# Side-chain recognition between a minibinder and a YCII-related protein

The target is a bacterial YCII-related domain-containing protein, and its designed partner is an 82-residue minibinder.

Target sequence: MKFLCIYKSSKPEGTPPTQREMAEMGKLIEESVKSGILISTEGCLPSAKGARVRLSSGKFTVTDGPFTESKEIVGGFALIRANSKEEAIEHTKDFLKIAGDGETEVRQIFEPTDFVAPGSEPNHESLVSQWTGESEED

Starting binder: GYYYVSIFRDPDDDRYLTLLLYDEDGDLYNRSRFRIDEKLINAKYFAINGIVRVFVYDEEITEDYVREYFPEEVDFEVVYLN

Folding the sequences together gives this model.
Amino acid sequence: MKFLCIYKSSKPEGTPPTQREMAEMGKLIEESVKSGILISTEGCLPSAKGARVRLSSGKFTVTDGPFTESKEIVGGFALIRANSKEEAIEHTKDFLKIAGDGETEVRQIFEPTDFVAPGSEPNHESLVSQWTGESEED
Amino acid sequence: GYYYVSIFRDPDDDRYLTLLLYDEDGDLYNRSRFRIDEKLINAKYFAINGIVRVFVYDEEITEDYVREYFPEEVDFEVVYLN
Repeated sequence: MKFLCIYKSSKPEGTPPTQREMAEMGKLIEESVKSGILISTEGCLPSAKGARVRLSSGKFTVTDGPFTESKEIVGGFALIRANSKEEAIEHTKDFLKIAGDGETEVRQIFEPTDFVAPGSEPNHESLVSQWTGESEED
Repeated sequence: GYYYVSIFRDPDDDRYLTLLLYDEDGDLYNRSRFRIDEKLINAKYFAINGIVRVFVYDEEITEDYVREYFPEEVDFEVVYLN
């Protein structure tokens, strides 16, 4: 199963990690890659570089950052593979102990079952949403 | 402060990586596109907290070897998966 984990920090934006936090996060990532749980992870630039785009009743509204009053500023995400939601939650607790006060939303991602049928192209999530399906990295 | 880093593989040529370095305000101040050799094509790259981690299967790939390809500005570590 795959899970999208979206981290929202409660700390002020731009709070630098300590050297200890950097080292502990590095160890967690190393362990997570070796165990196969971590598929990908990215961090966001400050919200001053971002925007919120809303469509409501056919009308677009764009609100540029920074997002100064929001407890919901996304700091980054991870895509992980776990055997259950409970396993994904335990991994997320390990992450939050290092990343600090905040919230991670853990959402299971549906997986197309047809890609593993006998005689199918392998695994790619060659699924259309990544589209060609024939390339290794697709 | 510190900076943000992003690294990604060229979608059309897997022998090339792009490295983006940002200051603490999120402004881009360095962009490097550089060629790697075949031994690094199968590596995995994760960038977090200003450090690129290079995950490889071949223990002959050393930090000195990776440094020959990577820009001097970026901090990295080599991690062995075997």

The site combines a helix, a strand and nearby loops. Along the target helix, binder R53, I48 and F55 cover the stretch from G26 to V33, while binder F46 reaches across to target residues L38 through T41. Binder Y4 and Y22 rest against target L45, and binder D27 forms a salt bridge with target K49.

All structures and binding effects described here come from computation, not experiment. Each variant is made from, and compared with, the best design so far, called the baseline.

## 1. N49F/I61V

With N49F/I61V, predicted affinity decreases sharply. Binder N49 originally touches target P17 from a loop, whereas I61 has no stable contact. The variant cannot be placed reliably on the target, so its contacts cannot show which substitution is responsible.

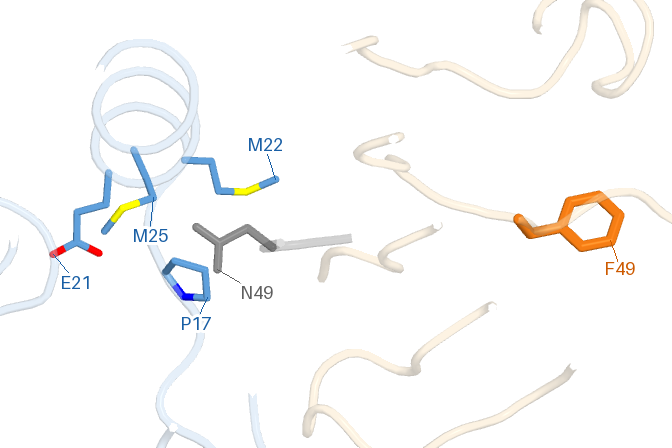
N49F overlaid on the baseline pose, with the old side chain gray, the new one orange and target P17, E21, M22 and M25 blue. Here and below, any dashes link polar atoms that lie close in one sampled model; the discussion ignores those that don't recur across predictions.

## 2. F46E/R53A

The pair F46E/R53A sends computed binding far down, leaving no dependable bound arrangement. In the baseline, binder F46 lies against target V33, L38, I39, S40 and T41, and R53 covers target G26. Putting a charge on a largely nonpolar patch and shortening a side chain at the helix could both be costly.

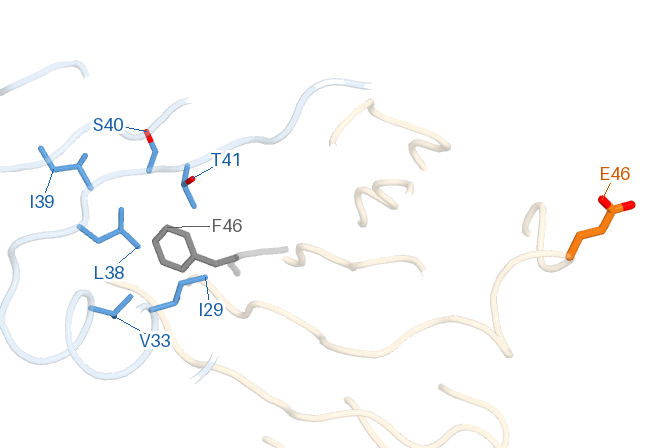
F46E superimposed on the baseline pose, near target V33, L38, I39 and T41.

## 3. N49W/R53Y

The modelled interface improves greatly with N49W/R53Y, which becomes the baseline. Where asparagine reached only target P17, binder W49 also meets E21, M22, M25, I98 and A99. Binder Y53 keeps the contact with target G26 and adds I29.

The broad indole ring probably suits this methionine-rich hollow, while tyrosine can lie close to the helix where glycine leaves room. The two substitutions arrive together, so their shares of the gain are unknown.

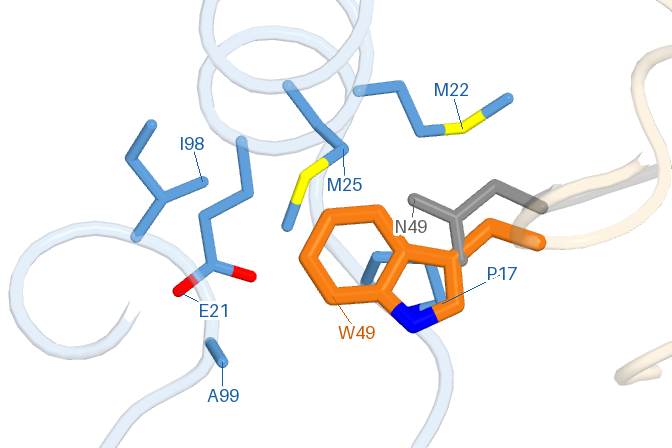
N49W among target P17, E21, M22, M25, I98 and A99.

## 4. Y4M/F46H

Introducing Y4M/F46H causes a large decrease in predicted affinity, and the binder's placement becomes uncertain. In the baseline, binder Y4 contacts target L45 and P46, and F46 contacts target V33, L38 and I39. Methionine gives up a flat ring and histidine brings polarity to a hydrophobic surface; either may explain the loss.

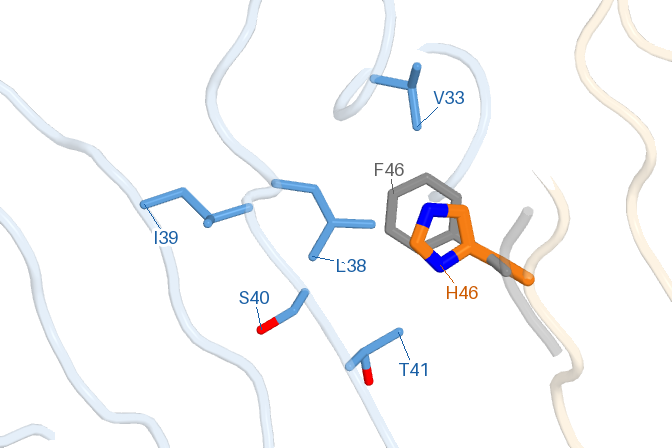
F46H beside target V33, L38, I39, S40 and T41.

## 5. Y4F/Y53F

Computed binding goes down steeply for Y4F/Y53F, although each substitution removes only a hydroxyl group. Binder F4 still meets target L45 and P46, while F53 retains target G26 but loses I29. That difference tentatively points to position 53.

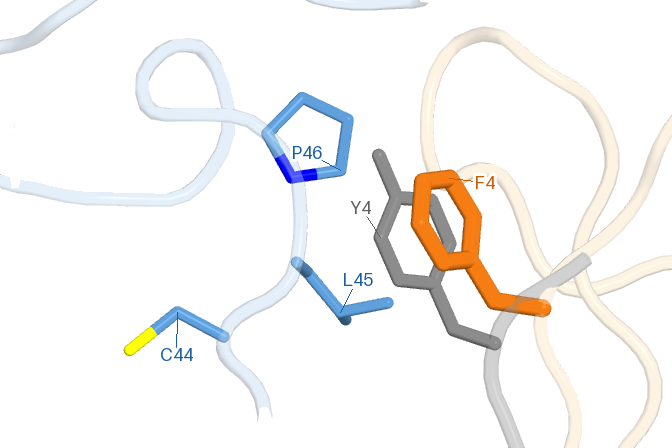
Y4F with target C44, L45 and P46.

## 6. Y3R/E77K

Predicted affinity increases with Y3R/E77K, and both substitutions are carried forward. On the binder's first strand, Y3 had no lasting contact. R3 donates hydrogen bonds to the backbone of target G14 and T15 and lies against G14 and P16.

Arginine's reach plausibly lets it engage this loop. Binder position 77 makes no steady contact before or after, though its charge reversal may also contribute.

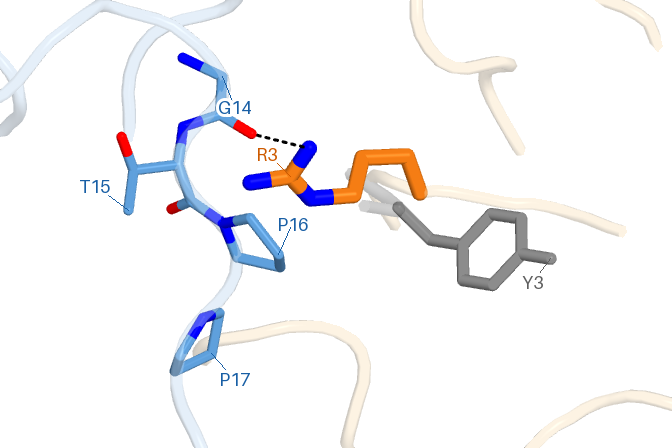
Y3R alongside target G14, T15, P16 and P17.

## 7. W49D/V79I

Under W49D/V79I, the modelled interface deteriorates severely. Binder D49 keeps only target P17 of the tryptophan's partners, and R3 loses its packing against target P16. Binder I79 touches target E30 just as valine did. The likelier cause is therefore the small, charged aspartate, which leaves the hydrophobic hollow unfilled.

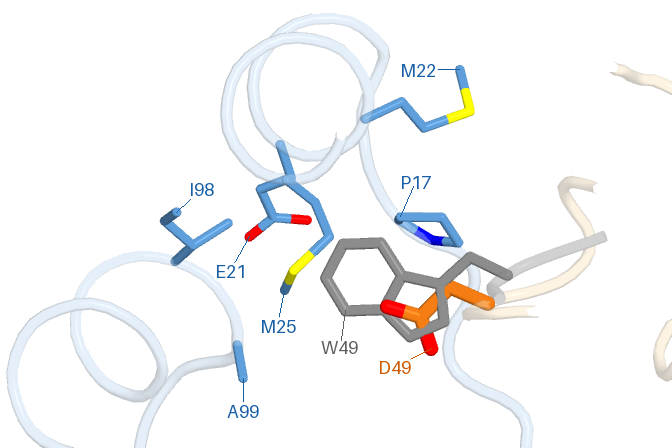
W49D with target P17, E21, M22, M25, I98 and A99.

## 8. Y4F/I7V

Y4F/I7V leaves predicted affinity essentially unchanged, and the baseline stands. Binder F4 preserves the contacts with target L45 and P46, and position 7 stays out of the interface. Elsewhere, binder F46 gains target I39, while R3 loses its packing on target G14 and its hydrogen bond to T15.

The hydroxyl at position 4 thus appears dispensable, strengthening the suspicion that Y53F caused the loss in variant 5.

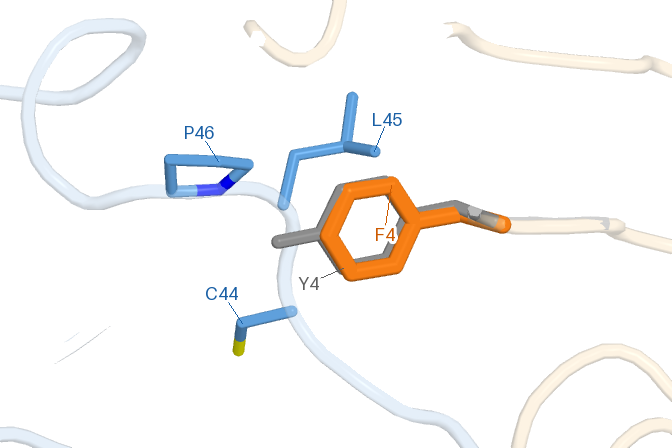
Y4F next to target C44, L45 and P46.

## 9. I48D/W49D

With I48D/W49D, computed binding goes down drastically and no trustworthy complex emerges. Baseline I48 sits against target I29 and T41, beside the hollow occupied by binder W49. Adjacent carboxylates are presumably too costly to strip of water on this mostly nonpolar surface.

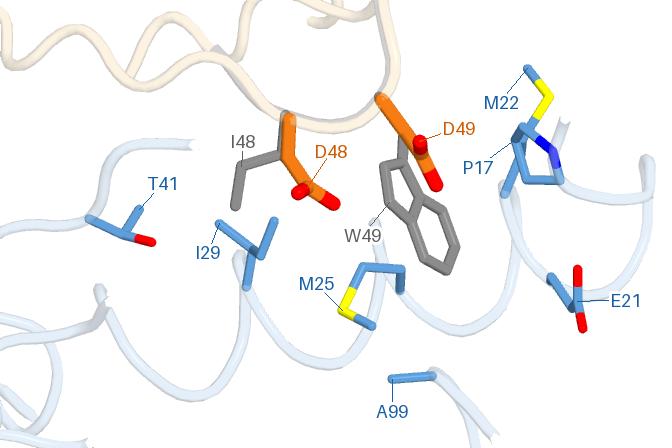
I48D/W49D near target P17, M22, M25, I29 and T41.

## 10. D25I/L81W

The modelled interface is neither better nor worse for D25I/L81W, so neither substitution is kept. Binder residue 25 only grazes target P46 and K49 in either form. W81 makes fuller contact with target V33 and K34 than leucine did, and the backbone of binder Y80 gains a hydrogen bond to K34, while R3 loses its packing on target G14. Added contact at the rim need not bring a net gain.

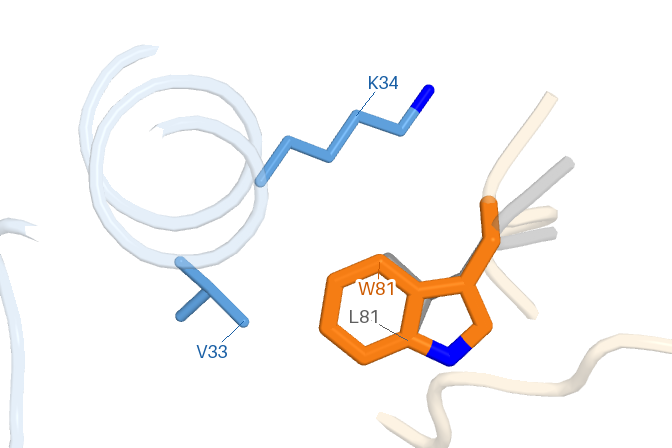
L81W beside target V33 and K34.

## 11. I48K/L81V

A large decrease in predicted affinity follows I48K/L81V. Binder K48 keeps target I29 but trades T41 for M25, probably bringing a charge into nonpolar surroundings. The shorter V81 only brushes target K34, and binder R3 no longer lies against target G14. Because L81 was already marginal, the lysine is the stronger suspect.

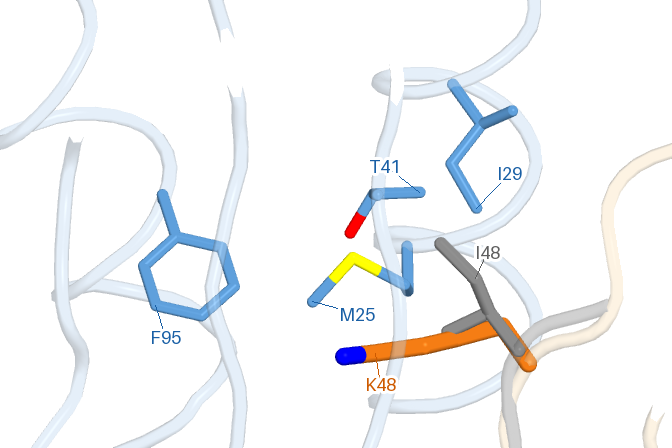
I48K among target M25, I29, T41 and F95.

## 12. W49N/F55Y

W49N/F55Y makes the modelled interface deteriorate markedly. Binder N49 again reaches only target P17. Y55 keeps target I29, E30 and V33 and adds a hydrogen bond to the E30 backbone; binder L81 gains target V33, and R3 loses its packing on target G14. The new contacts apparently cannot repay the loss of the tryptophan's buried surface.

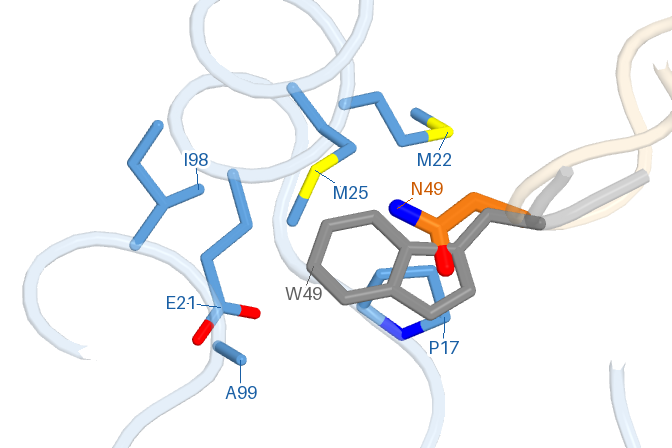
W49N with target P17, E21, M22, M25, I98 and A99.

## 13. D27Q/F46I

Computed binding holds about level with D27Q/F46I, which is not adopted. Binder Q27 gives up the salt bridge to target K49. Binder residue 46 shifts from target V33 and L38 to I29, and K44 gains a hydrogen bond to the backbone of target I39. Unless the effects cancel, neither the salt bridge nor an aromatic ring at 46 seems essential.

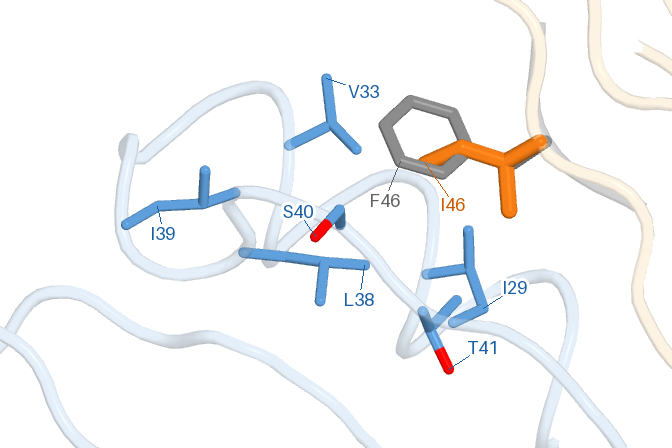
F46I near target I29, V33, L38 and I39.

## 14. E24D/Y80M

After E24D/Y80M, predicted affinity is much the same, and the baseline is retained. Binder residue 24 skims target P46 and residue 80 skims target K34, both before and after. Such peripheral side chains probably have little to gain or lose.

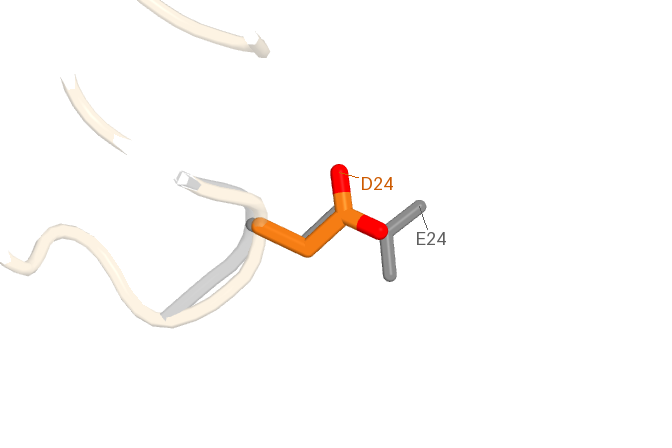
E24D, with no target residue close enough to be drawn.

## 15. F55M/L81Q

Computed binding goes up with F55M/L81Q, making this variant the baseline. Binder M55 keeps target V33 but releases I29 and E30, and Q81 settles against V33. Binder F46 moves from target V33 and L38 to I29 and T41, while K77 gains a hydrogen bond to the backbone of target G26.

Flexible methionine may let its neighbours fit the helix better even as it touches less itself, but its effect cannot be separated from the glutamine's.

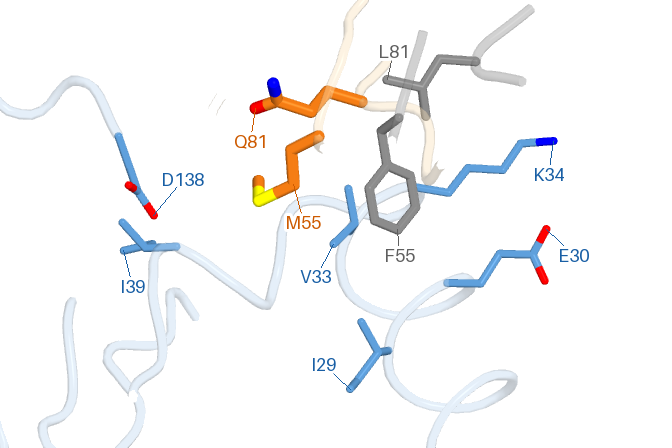
F55M/L81Q with target I29, E30, V33 and K34.

## 16. K44S/Y53F

For K44S/Y53F, predicted affinity decreases greatly, and the binding mode is no longer well defined. Binder K44 has no persistent contact in the baseline, whereas Y53 covers target G26 and I29. Together with variant 5, this suggests that the hydroxyl matters, although no modelled hydrogen bond explains why.

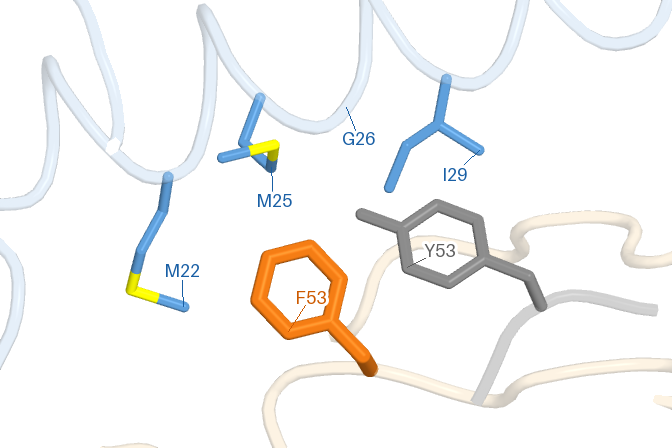
Y53F overlaid on the baseline pose, beside target M22, M25, G26 and I29.

## The resulting design

The best design is variant 15, which carries Y3R/N49W/R53Y/F55M/E77K/L81Q. Its interface is modelled with confidence, and its predicted affinity is far above that of the starting binder.

Final binder: GYRYVSIFRDPDDDRYLTLLLYDEDGDLYNRSRFRIDEKLINAKYFAIWGIVYVMVYDEEITEDYVREYFPEEVDFKVVYQN

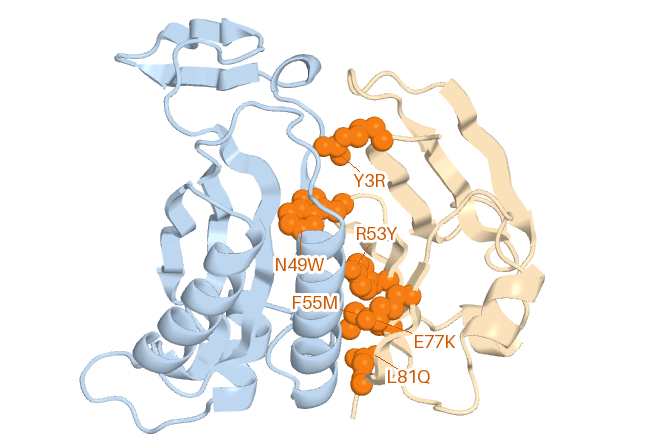
The final complex, with the target pale blue, the binder pale orange and side chains that differ from the start as orange spheres.

## What this target wants from a binder

The predictions favor a largely hydrophobic core at binder positions 46, 48, 49 and 53. Tryptophan at 49 fills the hollow around target M22, M25 and I98, and tyrosine at 53 covers target G26 and I29. Nonpolar side chains at 46 and 48 meet target I29 and T41, with either phenylalanine or isoleucine apparently acceptable at 46.

Around this core, they favor an aromatic ring at binder position 4 against target L45 and P46, and the M55 and Q81 pair against target V33. Binder R3 and K77 also help as a pair. In the final model, K77 bonds to the target G26 backbone and forms a salt bridge with E30, whereas R3's loop contacts do not persist.

The changes to avoid, each inferred from paired substitutions, are charged or polar residues at binder positions 46 and 48, small polar residues at 49, and phenylalanine at 53. Rim positions such as 24, 25 and 80 appear tolerant, but the substitutions tried there bring no computed gain.